# Mutational analysis of a minibinder against a bacterial DUF1836 protein

The binder covers a surface of a bacterial DUF1836 domain-containing protein formed mainly by a largely hydrophobic loop and the helices on either side of it. All structures and effects described here are model predictions, and none has been checked by experiment.

Target sequence: MEELLDLKQRLEGQRPASWQELPDIALYMDQIISYMPRQLIHFDEGEALTSAMVNNYIKEGLVPRADGKRYGPIHLGYLTAVSALKKILSVRDTGILLAAGQARNKTPEELYTYFCAALDRALADTADTIDENATREDLPRLALDLALRSYANQLACARILDILQPPHSESPKKGKK

Starting binder, 63 residues: SPTREFLRELLPKTRRRLAELKRRLANGDVDDDPDSGDSAEGIRRQIAETKENIRQIERWLAR

Here is the predicted structure of the unmutated complex.
Amino acid sequence: MEELLDLKQRLEGQRPASWQELPDIALYMDQIISYMPRQLIHFDEGEALTSAMVNNYIKEGLVPRADGKRYGPIHLGYLTAVSALKKILSVRDTGILLAAGQARNKTPEELYTYFCAALDRALADTADTIDENATREDLPRLALDLALRSYANQLACARILDILQPPHSESPKKGKK
Amino acid sequence: SPTREFLRELLPKTRRRLAELKRRLANGDVDDDPDSGDSAEGIRRQIAETKENIRQIERWLAR
């Protein structure tokens, strides 16, 4: 199907800008919102980033505060990662994952580059599972297979994050140890 | 590159914003509240910021 070929090609080729290709320019809120659609794969306008979403990410500590109402490559990098992760993780779990990444990657550039490399592998692996020669009759099975693979991955991810930081954020020194 | 395309589209919009800010200041189309971003001083600050933003975009595009 032509639509599956298009899907496969976008999964194979469409990636966020590298750190060096991010605009190292002081941007206003409306400008970063206008830039962000090119960072991730999307198929409709209903998933566009809004100023309310950006402000919520900042309030939740997922994205750094603006510098005098200006945003730069550091903010674009975090917005890229948060926009992708928030589609599949809670605010809490996204925060745990970003904190773990920051502990292992000492600069925003290193963290972003690591994220982009991991995303590249995930998108390429998914593209490899797409048979562009599949027919309309195959679509329900393909969608279910992808949905259940996503469920299994999210289940494992959530469990690993709970091991890193148990729910309620308290060591059980009061009740277990 | 998608970033170059973005900045090529942003540059004329930013130049139009600068021209509008200059027009407003010249016509006295300003807020009397000196703490407002739309005061004369607020608009002068936005003009300076917009000029710098244009220089940054032009510098990036020259890469």

Initially, the binder's first helix lies against target residues including P23, Q31, Y35 and R38. Its second helix follows the target loop past I25 and A26 and reaches Y28 and R70. Each mutation is made on, and compared with, the best design so far.

## Trial 1. Position 6

Mutating F to W at position 6 raises computed binding sharply. On the first helix, phenylalanine rests against target S34, Y35 and R38. Tryptophan keeps these neighbours, reaches target P23, L27 and Q31, and hydrogen-bonds to S34. Its larger ring probably fills the site better while supplying a polar NH. The mutation is carried forward.

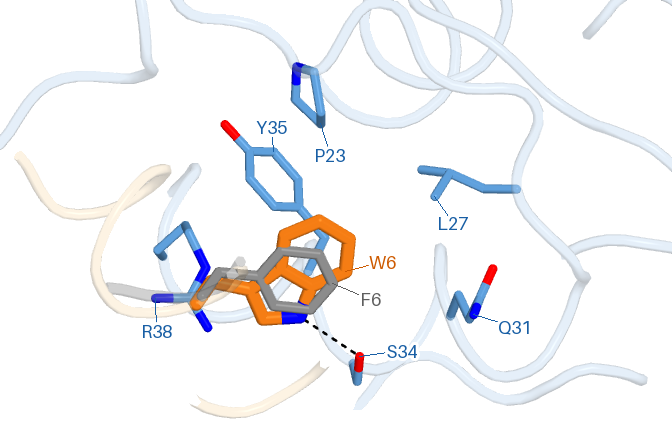
F (gray) to W (orange) at position 6, with target P23, L27, Q31, S34, Y35 and R38 in blue. Here and below, any dashes link polar atoms that lie close in one sampled model; some don't hold up in repeat predictions, and the text doesn't count them.

## Trial 2. Position 49

With E to D at position 49, computed binding is essentially unchanged. Either acid forms a salt bridge from the second helix to target R70, suggesting that this pairing tolerates a shorter side chain. Glutamate stays.

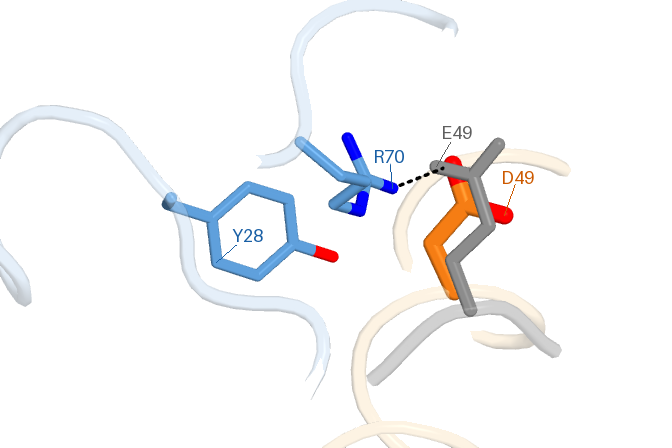
E to D at position 49, with target Y28 and R70.

## Trial 3. Position 56

Q to Y at position 56 has a negative predicted effect. Glutamine, on the second helix, touches target I25 and hydrogen-bonds to the A26 backbone. Tyrosine still meets I25 but bonds to the target D24 backbone instead. Binder T3, W6 and L7 also lose some packing, so the ring may disturb how the first helix sits. Glutamine is retained.

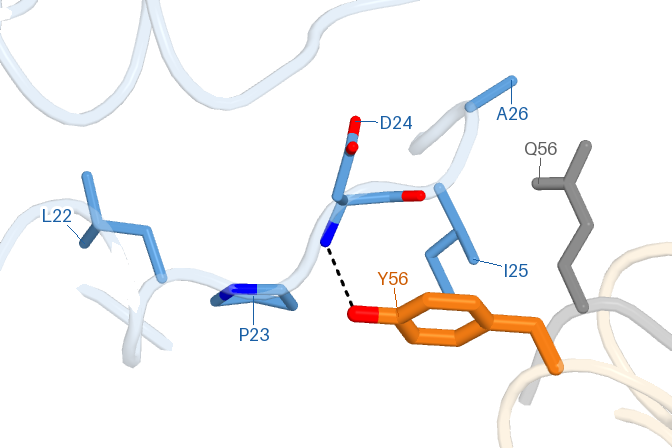
Q to Y at position 56, beside target L22 through A26.

## Trial 4. Position 3

Changing T to W at position 3 sends computed binding far down. Threonine, early in the first helix, hydrogen-bonds to target Y35 and the E21 backbone. Tryptophan keeps the Y35 bond and reaches target L22 and L76, but gives up the backbone bond, while binder W6 loses packing against target P23 and S34. The added bulk apparently cannot repay these losses, and threonine stays.

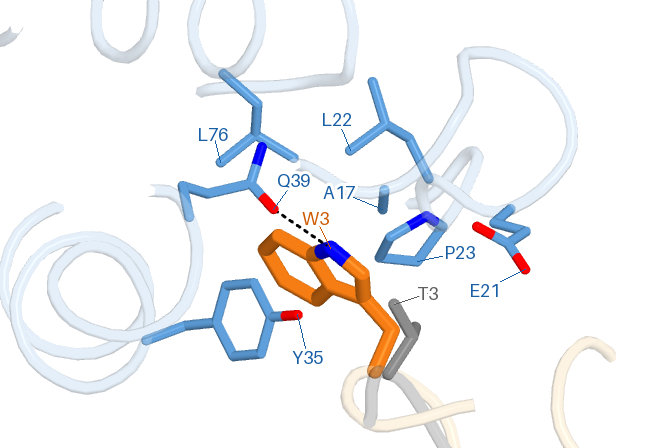
T to W at position 3, among target residues including E21, L22, P23, Y35 and L76.

## Trial 5. Position 63

The predicted effect of R to P at position 63 is negative. The binder's terminal arginine forms a salt bridge with target D24, whereas proline makes no lasting contact. Losing the charge pair plausibly outweighs a new contact between binder W60 and target L22. Arginine is kept.

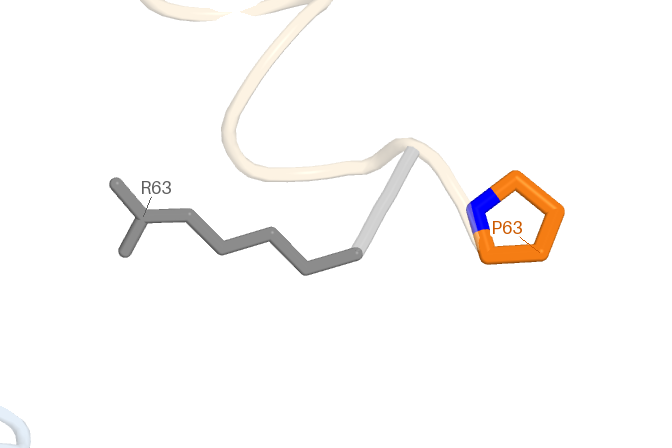
R to P at position 63, with the earlier binder superimposed on the new pose and no target residue near enough to draw.

## Trial 6. Position 6

Computed binding drops steeply with W to M at position 6. Methionine still touches target Y35 and R38 but loses P23, L27, Q31 and the hydrogen bond to S34. A flexible hydrophobic chain seems a poor substitute for the broad indole ring, which is retained.

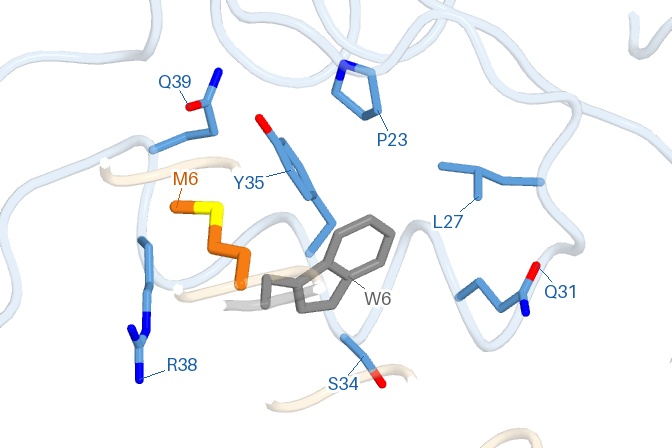
W to M at position 6, with target P23, L27, Q31, S34, Y35, R38 and Q39.

## Trial 7. Position 49

E to H at position 49 is roughly neutral in the prediction. A hydrogen bond to target R70 replaces the salt bridge, so a polar partner may suffice here without a negative charge. The best design so far keeps glutamate.

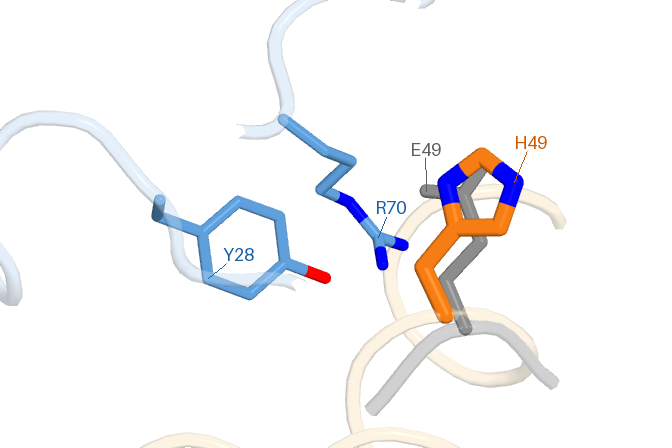
E to H at position 49, near target Y28 and R70.

## Trial 8. Position 6

For W to Y at position 6, the predicted effect is strongly negative. Tyrosine hydrogen-bonds to target S34 and the Q31 backbone and lies against Y35 and R38, but no longer reaches P23 or L27. An aromatic ring with a hydrogen-bond donor thus appears insufficient without that hydrophobic reach. Tryptophan remains.

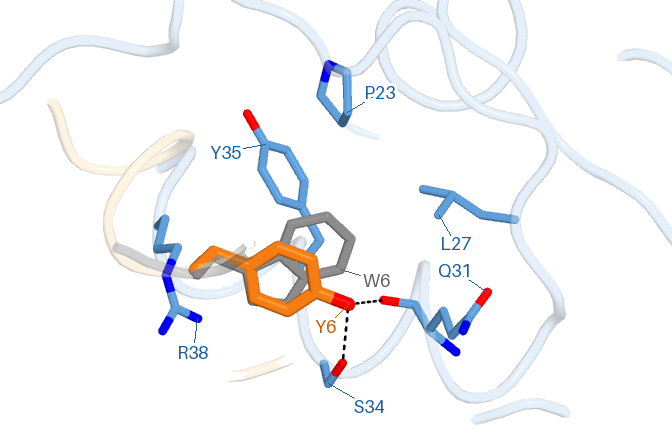
W to Y at position 6, with target P23, L27, Q31, S34, Y35 and R38.

## Trial 9. Position 56

Mutating Q to F at position 56 lowers computed binding greatly. Phenylalanine contacts target I25, but its side chain cannot hydrogen-bond to the A26 backbone, and binder L7 loses touch with I25. Together with the milder loss for tyrosine, this suggests that a bond to the loop backbone matters. Glutamine stays.

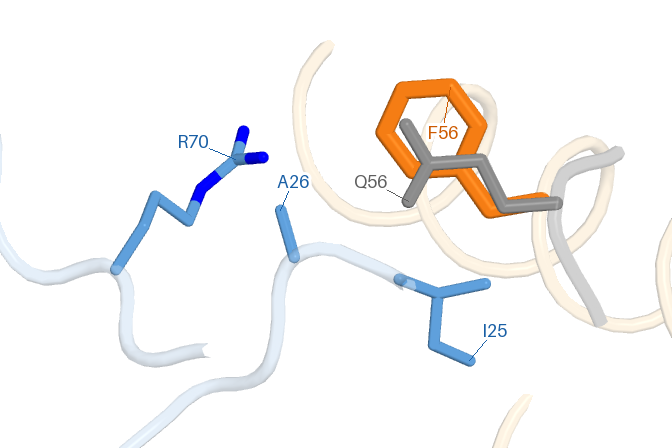
Q to F at position 56, with target I25, A26 and R70.

## Trial 10. Position 53

With N to Q at position 53, computed binding goes up. Both amides hydrogen-bond to target Q31 and the A26 backbone, although glutamine gives up packing against Y28. Elsewhere on the second helix, binder E49 gains a hydrogen bond to target Y28, and binder I57 and W60 meet target I25 and E21, respectively. The extra methylene may let this helix settle more favorably. The mutation joins W6 in the best design so far.

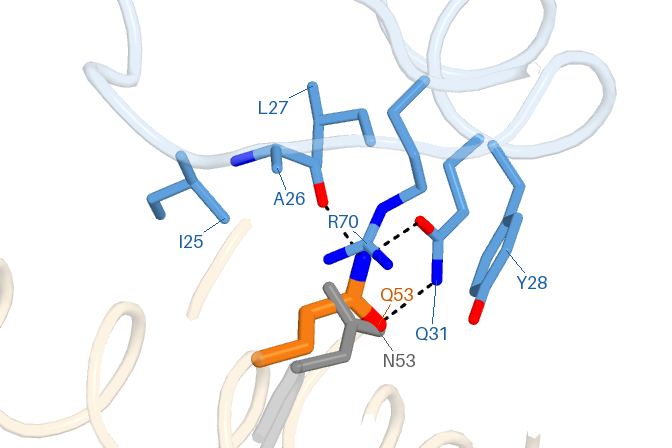
N to Q at position 53, with target I25 through Y28, Q31 and R70.

## Trial 11. Position 3

T to R at position 3 has a large negative predicted effect. Arginine bonds to the backbone of target Q20 and E21 but leaves Y35, and binder S1 and Q56 lose their hydrogen bonds to the target. Backbone bonding alone does not seem to replace threonine's compact fit, and the mutation is dropped.

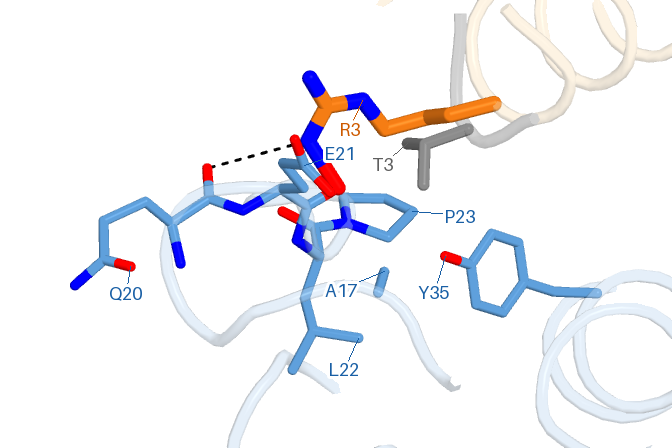
T to R at position 3, with target A17, Q20 through P23 and Y35.

## Trial 12. Position 60

Computed binding goes down on changing W to H at position 60. Late in the second helix, tryptophan lies against target E21 and hydrogen-bonds to the L22 backbone. Histidine touches target I25 instead, perhaps because its smaller ring cannot span the same distance. Binder I57 and R63 also lose contacts, and tryptophan is kept.

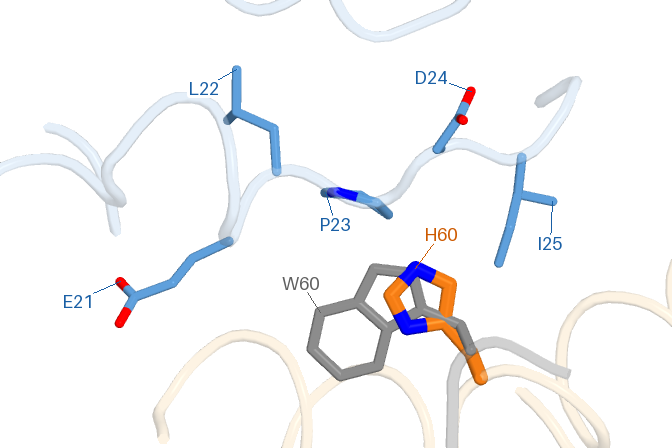
W to H at position 60, beside target E21 through I25.

## Trial 13. Position 3

The mutation T to I at position 3 brings computed binding down sharply. Isoleucine touches target E21 and Y35 but hydrogen-bonds to neither. Because it is branched like threonine, the missing hydroxyl is a likely cause. Threonine remains.

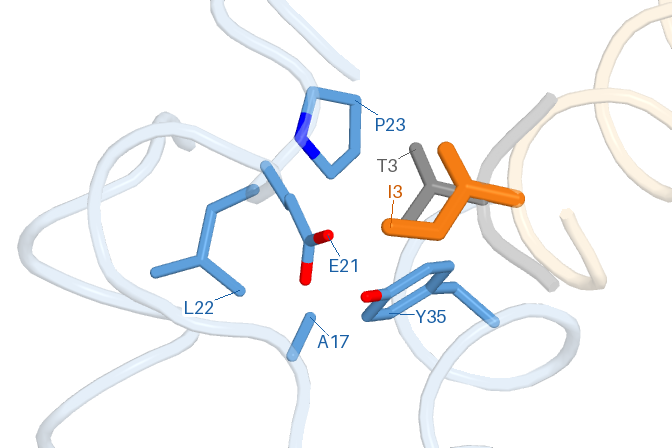
T to I at position 3, with target A17, E21, L22, P23 and Y35.

## Trial 14. Position 7

L to A at position 7 leaves computed binding about level. This first-helix position loses its hydrophobic contact with target I25, and binder S1, T3 and W6 also shed interactions, while binder W60 gains contact with target D24. The contacts do not readily explain the neutral result. Leucine is retained.

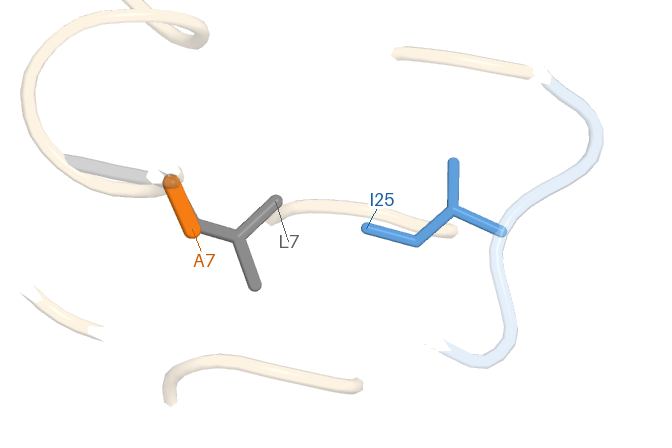
L to A at position 7, next to target I25.

## Trial 15. Position 6

For W to N at position 6, the predicted effect is negative. Asparagine loses target P23, L27, Q31 and S34 but hydrogen-bonds to R38 and the Y35 backbone, and binder E9 gains a salt bridge to target R38. These polar interactions may explain why it costs less than methionine or tyrosine. Tryptophan stays.

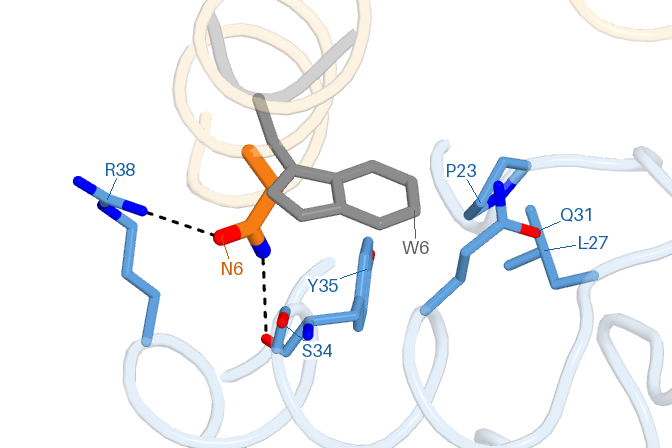
W to N at position 6, with target P23, L27, Q31, S34, Y35 and R38.

## Trial 16. Position 17

Changing R to V at position 17 makes little difference to computed binding. The first-helix arginine only grazes target Y28, and valine has no persistent contact, so there is probably little to lose. The mutation is not adopted.

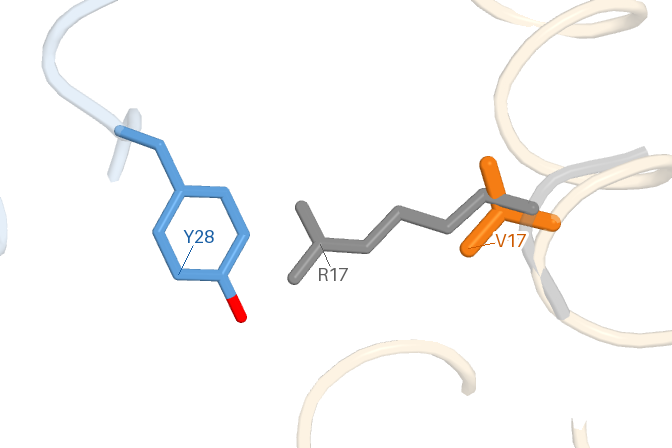
R to V at position 17, with target Y28.

## Trial 17. Position 41

Computed binding holds steady with E to A at position 41. Neither side chain at this second-helix position engages the target consistently, which fits the outcome. Glutamate is kept.

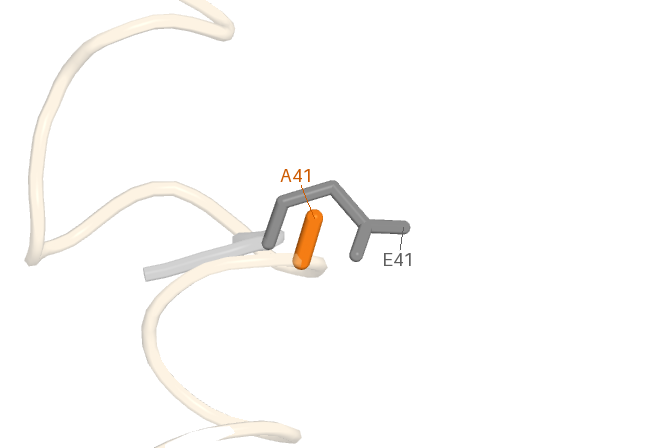
E to A at position 41, with no target residue near enough to draw.

## The resulting design and its interface

The best design overall carries F to W at position 6 and N to Q at position 53. Its computed binding is far above that of the starting binder, and its interface is predicted with confidence.

Final sequence: SPTREWLRELLPKTRRRLAELKRRLANGDVDDDPDSGDSAEGIRRQIAETKEQIRQIERWLAR

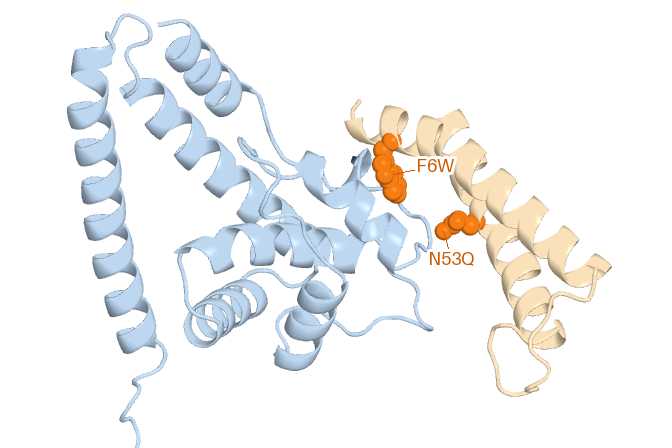
The final complex, with the target pale blue, the binder pale orange and the mutated side chains as orange spheres.

On the binder's first helix, the predictions favor tryptophan at position 6, stretching from target P23 and L27 to Y35 and R38 while bonding to S34. At position 3 they favor a small hydroxyl-bearing residue, threonine, that links target Y35 with the E21 backbone.

Further along the binder, they favor hydrogen bonds to the target's backbone: glutamines at 53 and 56 to A26, tryptophan at 60 to L22, and the terminal arginine to Q20. Position 49 accepts the other polar partners tried for target R70, and positions 7, 17 and 41 tolerate the smaller residues tested. The predictions argue against smaller side chains at 6 or 60, bulky or nonpolar replacements at 3, aromatic rings at 56 and proline at 63.